# Antibody variants against a DUF2000 domain-containing protein

The target was a DUF2000 domain-containing protein from a candidate bacterial phylum. Its binding site combined helices, strands and loops, with many charged residues around a few hydrophobic ones.

Target sequence: MQGDGVTTHRFVCVLSKKIENGRALNALGHMAAGLVGLIGKNDDFRFRDYVDADGNAHKNISDNPFIVLSAKNSNKLRTLKEELIEKNIPFTDFINTMVEGTYFEQHQRTNKTKEVDLEYFGICFFAEDYLAKQLTKKFSLFS

Starting antibody Fv: VH: EVQLVESGGGLVQPGGSLRLSCAASGYIFKDSKTHWVRQAPGKGLEWIGGILPRTGKTIFSPKFKGRFTISADTSKNTAYLQMNSLRAEDTAVYYCARDRGRGIPAYWGQGTLVTVSS VL: DIQMTQSPSSLSASVGDRVTITCRASSSIAYYSLHWYQQKPGKAPKLLIYSTSRLQSGVPSRFSGSRSGTDFTLTISSLQPEDFATYYCQQTKDLSTFGQGTKVEIK

In silico complex, binder last:
Amino acid sequence: MQGDGVTTHRFVCVLSKKIENGRALNALGHMAAGLVGLIGKNDDFRFRDYVDADGNAHKNISDNPFIVLSAKNSNKLRTLKEELIEKNIPFTDFINTMVEGTYFEQHQRTNKTKEVDLEYFGICFFAEDYLAKQLTKKFSLFS
Amino acid sequence: EVQLVESGGGLVQPGGSLRLSCAASGYIFKDSKTHWVRQAPGKGLEWIGGILPRTGKTIFSPKFKGRFTISADTSKNTAYLQMNSLRAEDTAVYYCARDRGRGIPAYWGQGTLVTVSS
Amino acid sequence: DIQMTQSPSSLSASVGDRVTITCRASSSIAYYSLHWYQQKPGKAPKLLIYSTSRLQSGVPSRFSGSRSGTDFTLTISSLQPEDFATYYCQQTKDLSTFGQGTKVEIK
């Protein structure tokens, strides 16, 4: 790893402690997929194929760290969101109105809810290591 | 349609003050950052700073902090640039712009000319 | 502050030419933190490319962007009459800084 090609970034997903694990995994999946789509082409992602002993390629896993953290409550996530906006860091979030019902019902429910009344289930972002660490010092590893 | 219209430019003497307005329409003003960028005649673009109207939080280029302030009135969908202690080198066209996200001014007004001259 | 240095400061080219403009960052910046603008005389700047290589809506495909190290490149594959303008890069990693501009003129 040399020059600009050195791994200097990480993915971080911060999930609410207040949701059960199946919902947390679902939120993480949506947010991570959405984040890569939102950012688009980005050489810092460093997606790699891993080749096994039989020559099979296991495709498209980033060689950057992916760190999964916990937040005590929605307001901690709301605060993180404001910091990400201020620092021009791309992110996706997952909120309580995005679960249950059809996608149409989810959109309708979201449209009728003011931001102050939303409950944040998670935030996922991609940033340089030093920024990611600074922004997330207060969160524990997800367990 | 996204529109931004700057106003309040004009001739002012050195040491004077001026407040520029940026009237916004066609989007949710409070949820997008508004940038101020200037361009002296025949020169390049210079970022001054920006504001997120929902929180009132501002960010400035160090060059302008102290003399210039940025504010917003969400009830009027308007951002303001207050310029104090103006100098001849502050002569420029002043633009406001809507952030498309992540600090990227994407939708620009027409600009307003400020001339600082005795 | 991260300084952005554009080269060349100006160039002359003919319709149909391939044009390359370089913007060098004074320190490393993320792929998504570099953007390109076009400005014609008497007009506001227009966003062309954001996040190094993403075309803004309505921008022709002859415009492209790339990064190598701390050098970011805007390329116009076949210059058209409407492309004679001044081009600026912008970084958004630490506050915001524009490059000094590159003027593309008719030969």
């Amino acid at each position: 790893m040399q020059g600009d090609g050195v791994t200097t970034h990480r993915f971080v997903c911060v999930l609410s402690k207040k949701i059960e694990n199946g919902r947390a995994l679902n939120a993480l999946g949506h947010m991570a997929a959405g984040l890569v789509g939102l950012i688009g082409k980005n050489d810092d992602f460093r997606f790699r194929d891993y080749v096994d002993a039989d020559g099979n390629a296991h495709k498209n896993i980033s060689d950057n760290p992916f760190i999964v953290l916990s937040a005590k409550n929605s307001n901690k996530l709301r605060t993180l969101k404001e910091e990400l906006i201020e620092k021009n860091i791309p992110f996706t979030d997952f909120i309580n109105t995005m679960v249950e019902g059809t996608y149409f019902e989810q959109h309708q429910r979201t449209n009728k809810t003011k931001e102050v009344d939303l409950e944040y289930f998670g935030i996922c972002f991609f940033a340089e290591d030093y920024l990611a660490k600074q922004l997330t010092k207060k969160f524990s590893l997800f367990s | 349609e996204v529109q931004l219209v700057e106003s309040g430019g004009g001739l002012v003497q050195p040491g004077g003050s001026l407040r520029l307005s940026c009237a916004a329409s066609g989007y949710i003003f409070k949820d997008s950052k508004t940038h101020w960028v200037r361009q002296a005649p025949g020169k390049g673009l210079e970022w001054i700073g920006g504001i997120l109207p929902r929180t009132g939080k501002t960010i400035f280029s160090p060059k302008f902090k102290g003399r210039f302030t940025i504010s917003a009135d969400t009830s009027k969908n308007t951002a303001y640039l207050q310029m104090n202690s103006l100098r001849a080198e502050d002569t420029a066209v002043y633009y406001c712009a809507r952030d498309r996200g992540r600090g990227i001014p994407a939708y620009w007004g027409q600009g307003t000319l400020v001339t600082v001259s005795s | 502050d991260i300084q952005m240095t554009q080269s060349p400061s100006s160039l002359s080219a003919s319709v149909g030419d391939r044009v390359t403009i370089t913007c060098r960052a004074s320190s490393s910046i993320a792929y998504y933190s570099l953007h390109w603008y076009q400005q014609k005389p008497g007009k506001a700047p227009k966003l062309l490319i954001y996040s190094t290589s993403r075309l803004q809506s309505g921008v022709p495909s002859r415009f492209s962007g790339s990064r190598s190290g701390t050098d970011f490149t805007l390329t116009i594959s076949s210059l058209q009459p409407e492309d004679f303008a001044t081009y600026y890069c912008q970084q958004t990693k630490d506050l915001s800084t524009f490059g000094q501009g590159t003027k593309v003129e008719i030969k």

All structures and outcomes were computed predictions, and none was confirmed by experiment. Numbering runs sequentially along each chain. Binder residues are marked HC (heavy chain) or LC (light chain), and unmarked residues are the target's. Each round altered the current lead, initially the starting design.

## The Lys41–Asp44 stretch and its surroundings

Round 1 combined HC L52T with LC S53R, and this form was predicted to perform far worse against the target than the current lead. HC Leu52 had only grazed Glu82, and LC Ser53 Lys41. An arginine beside Lys41 might be repelled, but no reliable pose emerged to test that idea.

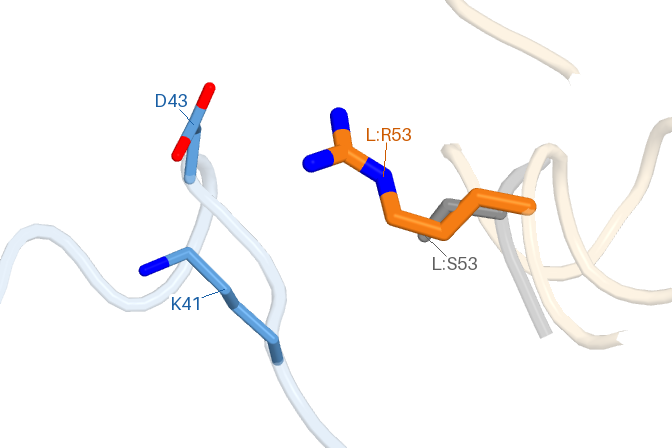
LC S53R near Lys41 and Asp43, with the old side chain gray, the new one orange and target residues blue. In every panel, a dashed line is a polar contact in that particular model; only those that persist from model to model count as bonds in the text.

Carrying LC Y31L and Y32H, the round 2 binder was expected to attach far less firmly. LC Tyr31 had lain along Lys41, Asn42 and Asp43, while LC Tyr32 had covered Pro90 and hydrogen-bonded to the Phe126 backbone. The smaller replacements may have covered this surface poorly, although their placement was uncertain.

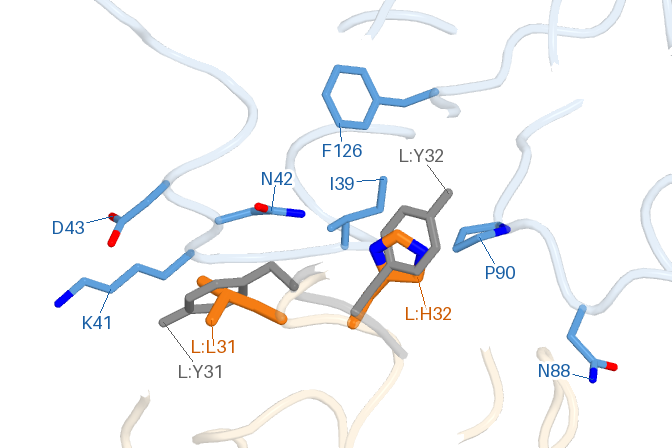
LC Y31L and Y32H with Lys41, Asn42, Asp43, Pro90 and Phe126.

Given LC A30M and Y32N, the round 3 variant was expected to roughly equal the current lead, which was retained. The pose shifted: LC Asn32 bonded to the Ile39 and Lys41 backbones, and LC Met30 reached across His9, Phe126 and Glu128. These contacts may have compensated for the missing ring.

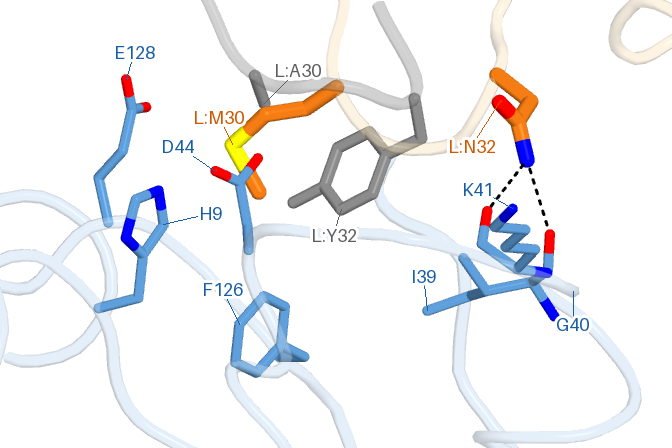
LC A30M and Y32N with His9, Ile39, Lys41, Phe126 and Glu128.

In round 4, the binder bearing HC R102P, LC Y31F and LC R54N was predicted to perform like the current lead and was not kept. HC Pro102 still touched Asn88, Ile89 and Pro90, and LC Phe31 reproduced the tyrosine's contacts. LC Asn54 exchanged backbone hydrogen bonds at Leu38 and Ile39 for bonding at Lys41.

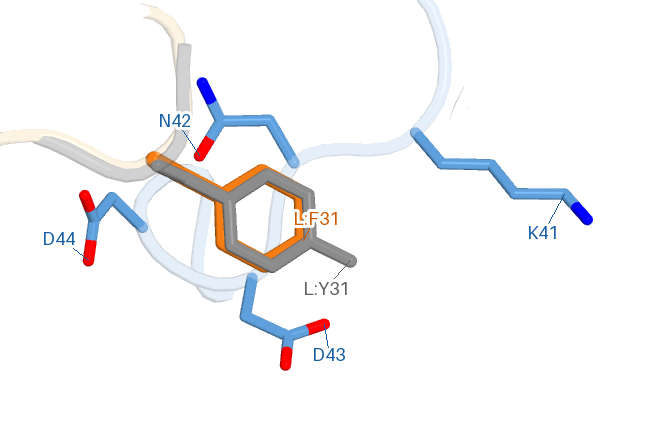
LC Y31F beside Lys41, Asn42, Asp43 and Asp44.

With LC Y31G and S53E in round 5, predicted binding fell far below that of the current lead. LC Gly31 lost both the ring's contacts and the backbone hydrogen bond to Asp44. LC Glu53 settled against Lys41, but this meeting of opposite charges apparently could not make up the loss.

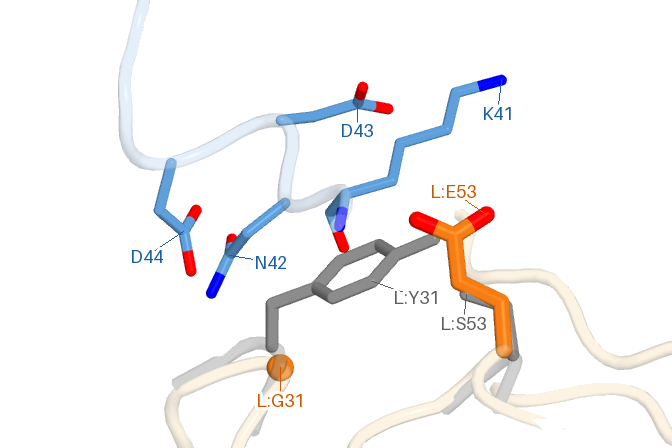
LC Y31G and S53E beside Lys41, Asn42, Asp43 and Asp44.

The LC Y31F and K93S form of round 6 was modelled on a par with the current lead, which stayed in place. Phenylalanine again preserved the tyrosine's contacts, suggesting that the hydroxyl was dispensable. LC Ser93 gave up the salt bridge to Glu128 at no evident net cost.

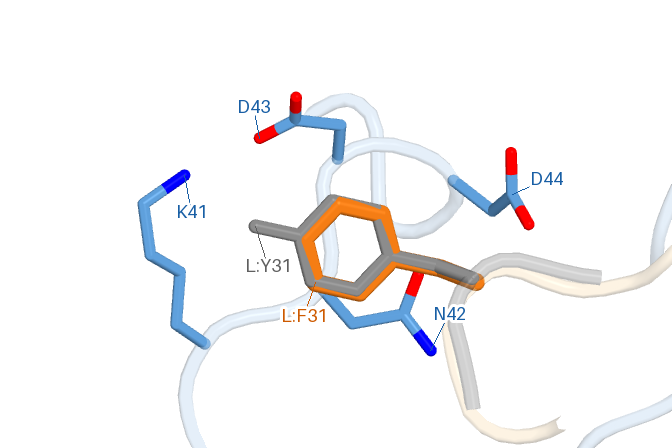
LC Y31F with the Lys41–Asp44 stretch.

## The surface around Asn88

Carrying HC R102Y and LC R54N, the round 7 binder was predicted to attach more firmly and became the current lead. HC Tyr102 took over the arginine's contacts with Asn88, Ile89 and Pro90, a partly nonpolar patch plausibly suited to a ring. LC Asn54 again bonded to the Lys41 backbone, and HC Leu52 met Ile85. Neither change was tested alone.

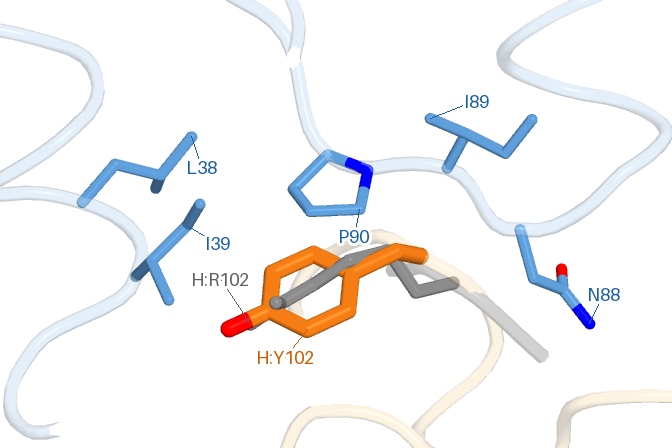
HC R102Y with Leu38, Asn88, Ile89 and Pro90.

Given LC A30S and S33Y, the round 8 variant was expected to surpass the current lead, and both changes were carried forward. LC Ser30 hydrogen-bonded to His9, which alanine had only brushed. LC Tyr33 rested against Asn88 and bonded to the Lys87 backbone, where serine had made no lasting contact. Either addition could have contributed.

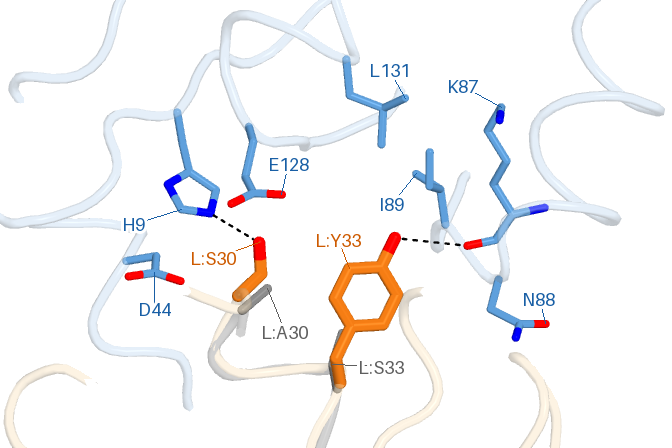
LC A30S and S33Y with His9, Lys87 and Asn88.

The round 9 binder, bearing HC Y102N, LC Y31Q and LC S53W, greatly underperformed the current lead in the prediction. HC Asn102 kept Pro90 but lost Leu38, Asn88 and Ile89. LC Gln31 left Lys41, and LC Tyr33 disengaged. LC Trp53 spread over Lys41, Asn42 and Asp43, seemingly without offsetting those losses.

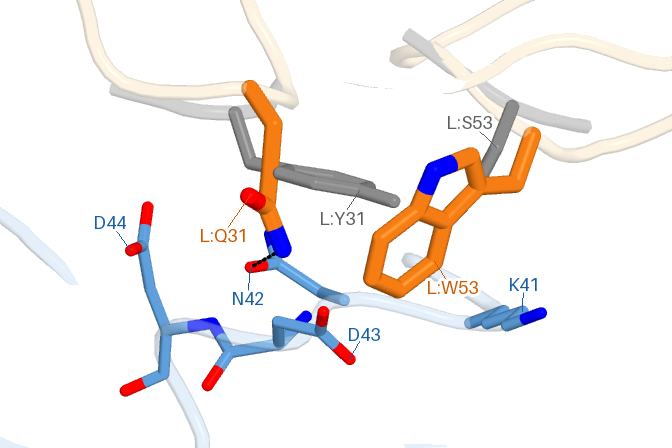
LC Y31Q and S53W beside Lys41, Asn42, Asp43 and Asp44.

With HC G103Q and LC Y33W in round 10, computed binding was far weaker than the current lead's. HC Gln103 contacted Asn88, but the glycine's backbone hydrogen bond to it was gone, as was that of LC Thr92. LC Trp33 left Lys87 and Asn88 to bond with Glu128. Added bulk may have disturbed a close fit around Asn88.

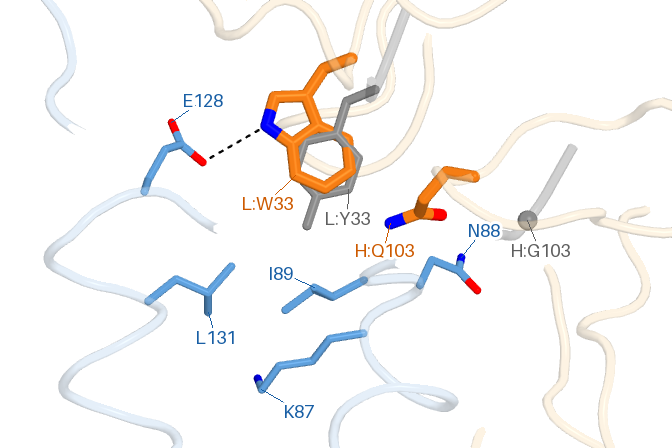
HC G103Q and LC Y33W with Lys87, Asn88 and Glu128.

## CDR-L1 and the neighbouring loops

Round 11 introduced HC F29S, LC Y31F and LC T92V, a form predicted to perform better than the current lead, which it replaced. HC position 29 made no stable target contact before or after, and both LC replacements kept their predecessors' contacts. Elsewhere, HC Asp31 and HC Leu52 met Ile85, and HC Lys33 bonded to the Glu86 backbone. The effect may have been indirect, since the changed residues' own contacts did not explain it.

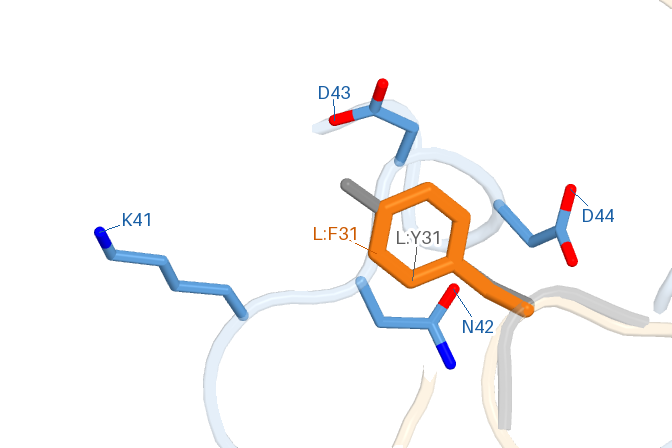
LC Y31F alongside Lys41, Asn42, Asp43 and Asp44.

Carrying LC F31Y and Y32N, the round 12 binder was expected to attach less firmly. Contacts at LC position 31 were unchanged, whereas LC Asn32 lost the tyrosine's hold on Ile39, Pro90 and Phe126, and LC Tyr33 lost its bond to Lys87. Unlike in round 3, asparagine found no substitute backbone partners, perhaps explaining the difference.

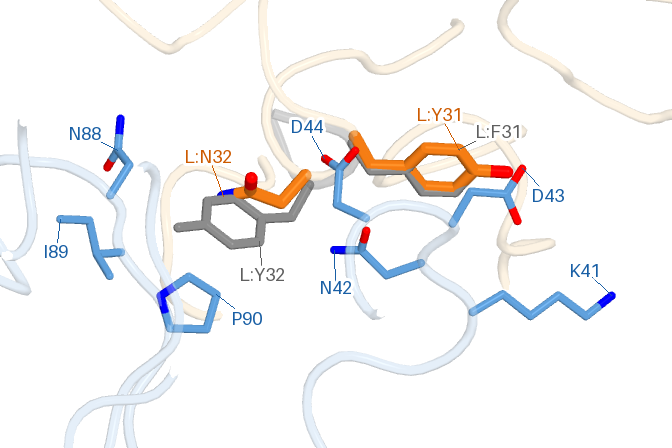
LC F31Y and Y32N with Lys41, Asn42, Asn88 and Pro90.

Given LC Y32F, Y33E and K93V, the round 13 variant was expected to fall far short of the current lead. LC Phe32 retained only Pro90, having no hydroxyl for the Phe126 backbone. LC Glu33 brought a like charge close to Glu128 just as that residue lost its salt bridge, probably an unfavourable combination. The backbone bond to Asn88 passed from LC Val92 to LC Val93.

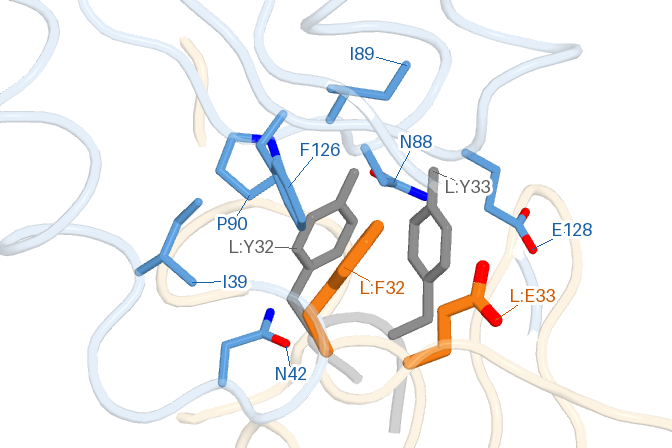
LC Y32F and Y33E with Asn88, Pro90, Phe126 and Glu128.

In round 14, the binder bearing HC L52V, HC Y102F and LC Y33F was predicted to match the current lead and was not adopted. HC Val52 still touched Ile85, and HC Phe102 kept Leu38 and Pro90, though not Ile89. LC Phe33 stayed against Asn88 without bonding to Lys87. At both aromatic positions, the ring apparently mattered more than its hydroxyl.

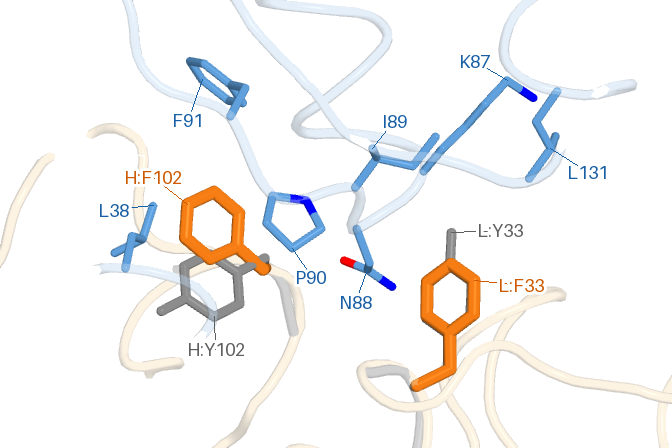
HC Y102F and LC Y33F with Leu38, Lys87, Asn88 and Pro90.

The predicted binding of round 15's LC S28V and Y32G variant was weaker than the current lead's. LC position 28 remained peripheral, near Thr7. LC Gly32 lost the contacts with Ile39, Pro90 and Phe126, the likelier cause, and LC Tyr33 again lost its bond to Lys87.

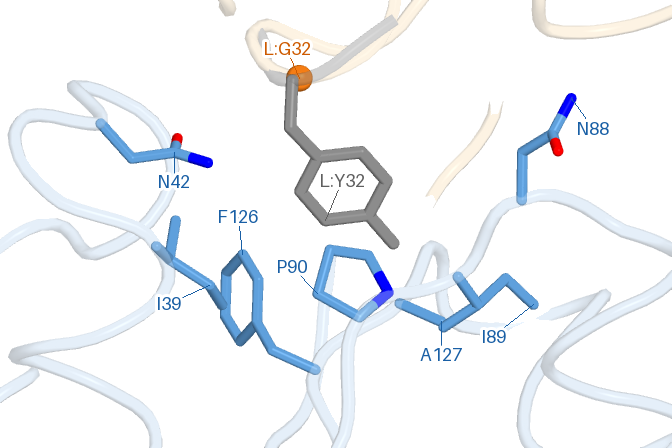
LC Y32G with Ile39, Asn42, Pro90 and Phe126.

## The margins at His9, Glu128 and Ile85

The LC S30K and Y33Q form of round 16 was modelled as performing far worse than the current lead. LC Lys30 traded the hydrogen bond to His9 for close contact with it and a salt bridge to Glu128. However, LC Gln33 made no lasting contact, and LC Tyr32 slipped from Ile39 and Phe126, suggesting that the neighbouring rings had supported each other.

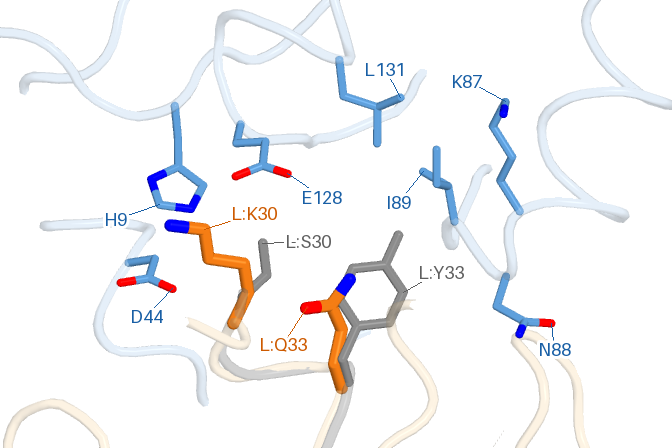
LC S30K and Y33Q with His9, Lys87, Asn88 and Glu128.

Carrying HC D31M and LC K93I, the round 17 binder was predicted to attach less firmly. HC Met31 touched Ile85 as aspartate had, while LC Ile93 lost the salt bridge to Glu128. That loss had been tolerated with serine in an earlier background, so it may not fully explain the decline.

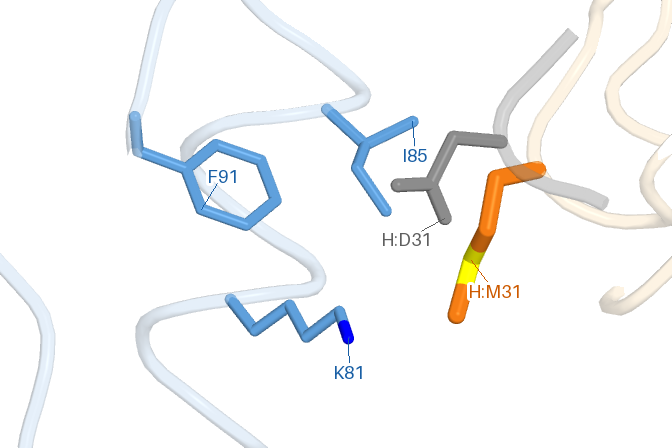
HC D31M with Lys81, Ile85 and Phe91.

## The interface as a whole

The best design came from round 11 and was predicted to bind far better than the start, with a confidently modelled interface. It carried HC F29S and R102Y, together with LC A30S, Y31F, S33Y, R54N and T92V.

Final sequence: VH: EVQLVESGGGLVQPGGSLRLSCAASGYISKDSKTHWVRQAPGKGLEWIGGILPRTGKTIFSPKFKGRFTISADTSKNTAYLQMNSLRAEDTAVYYCARDRGYGIPAYWGQGTLVTVSS VL: DIQMTQSPSSLSASVGDRVTITCRASSSISFYYLHWYQQKPGKAPKLLIYSTSNLQSGVPSRFSGSRSGTDFTLTISSLQPEDFATYYCQQVKDLSTFGQGTKVEIK

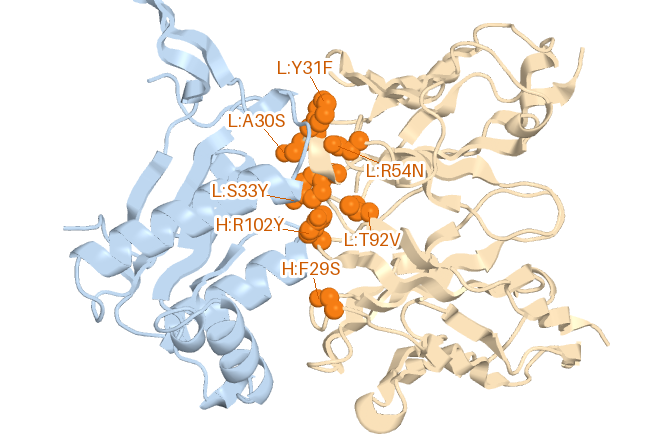
The final complex, with the target pale blue, the binder pale orange and side chains differing from the start as orange spheres.

The predictions favoured aromatic side chains at the centre of the interface. Phenylalanine or tyrosine suited LC position 31 along Lys41–Asp43, LC position 33 against Asn88, and HC position 102 over Leu38 and Pro90. LC position 32 favoured tyrosine, which both covered Pro90 and bonded to the Phe126 backbone. Asn88 accepted backbone contacts from HC Gly103 and LC Val92, while the small polar LC Ser30 and LC Asn54 met His9 and Lys41.

The favoured design also kept HC Lys33 along Ile85 and Glu86, and matched the acidic rim with basic residues: HC Arg54 at Glu82, HC Lys57 at Glu86, LC Arg67 at Asp44 and LC Lys93 at Glu128. Of these, only the last was varied. Although changes were always tested in combination, the predictions generally disfavoured removing the CDR-L1 rings, adding bulk beside Asn88, enlarging LC Ser53 and placing negative charge near Glu128.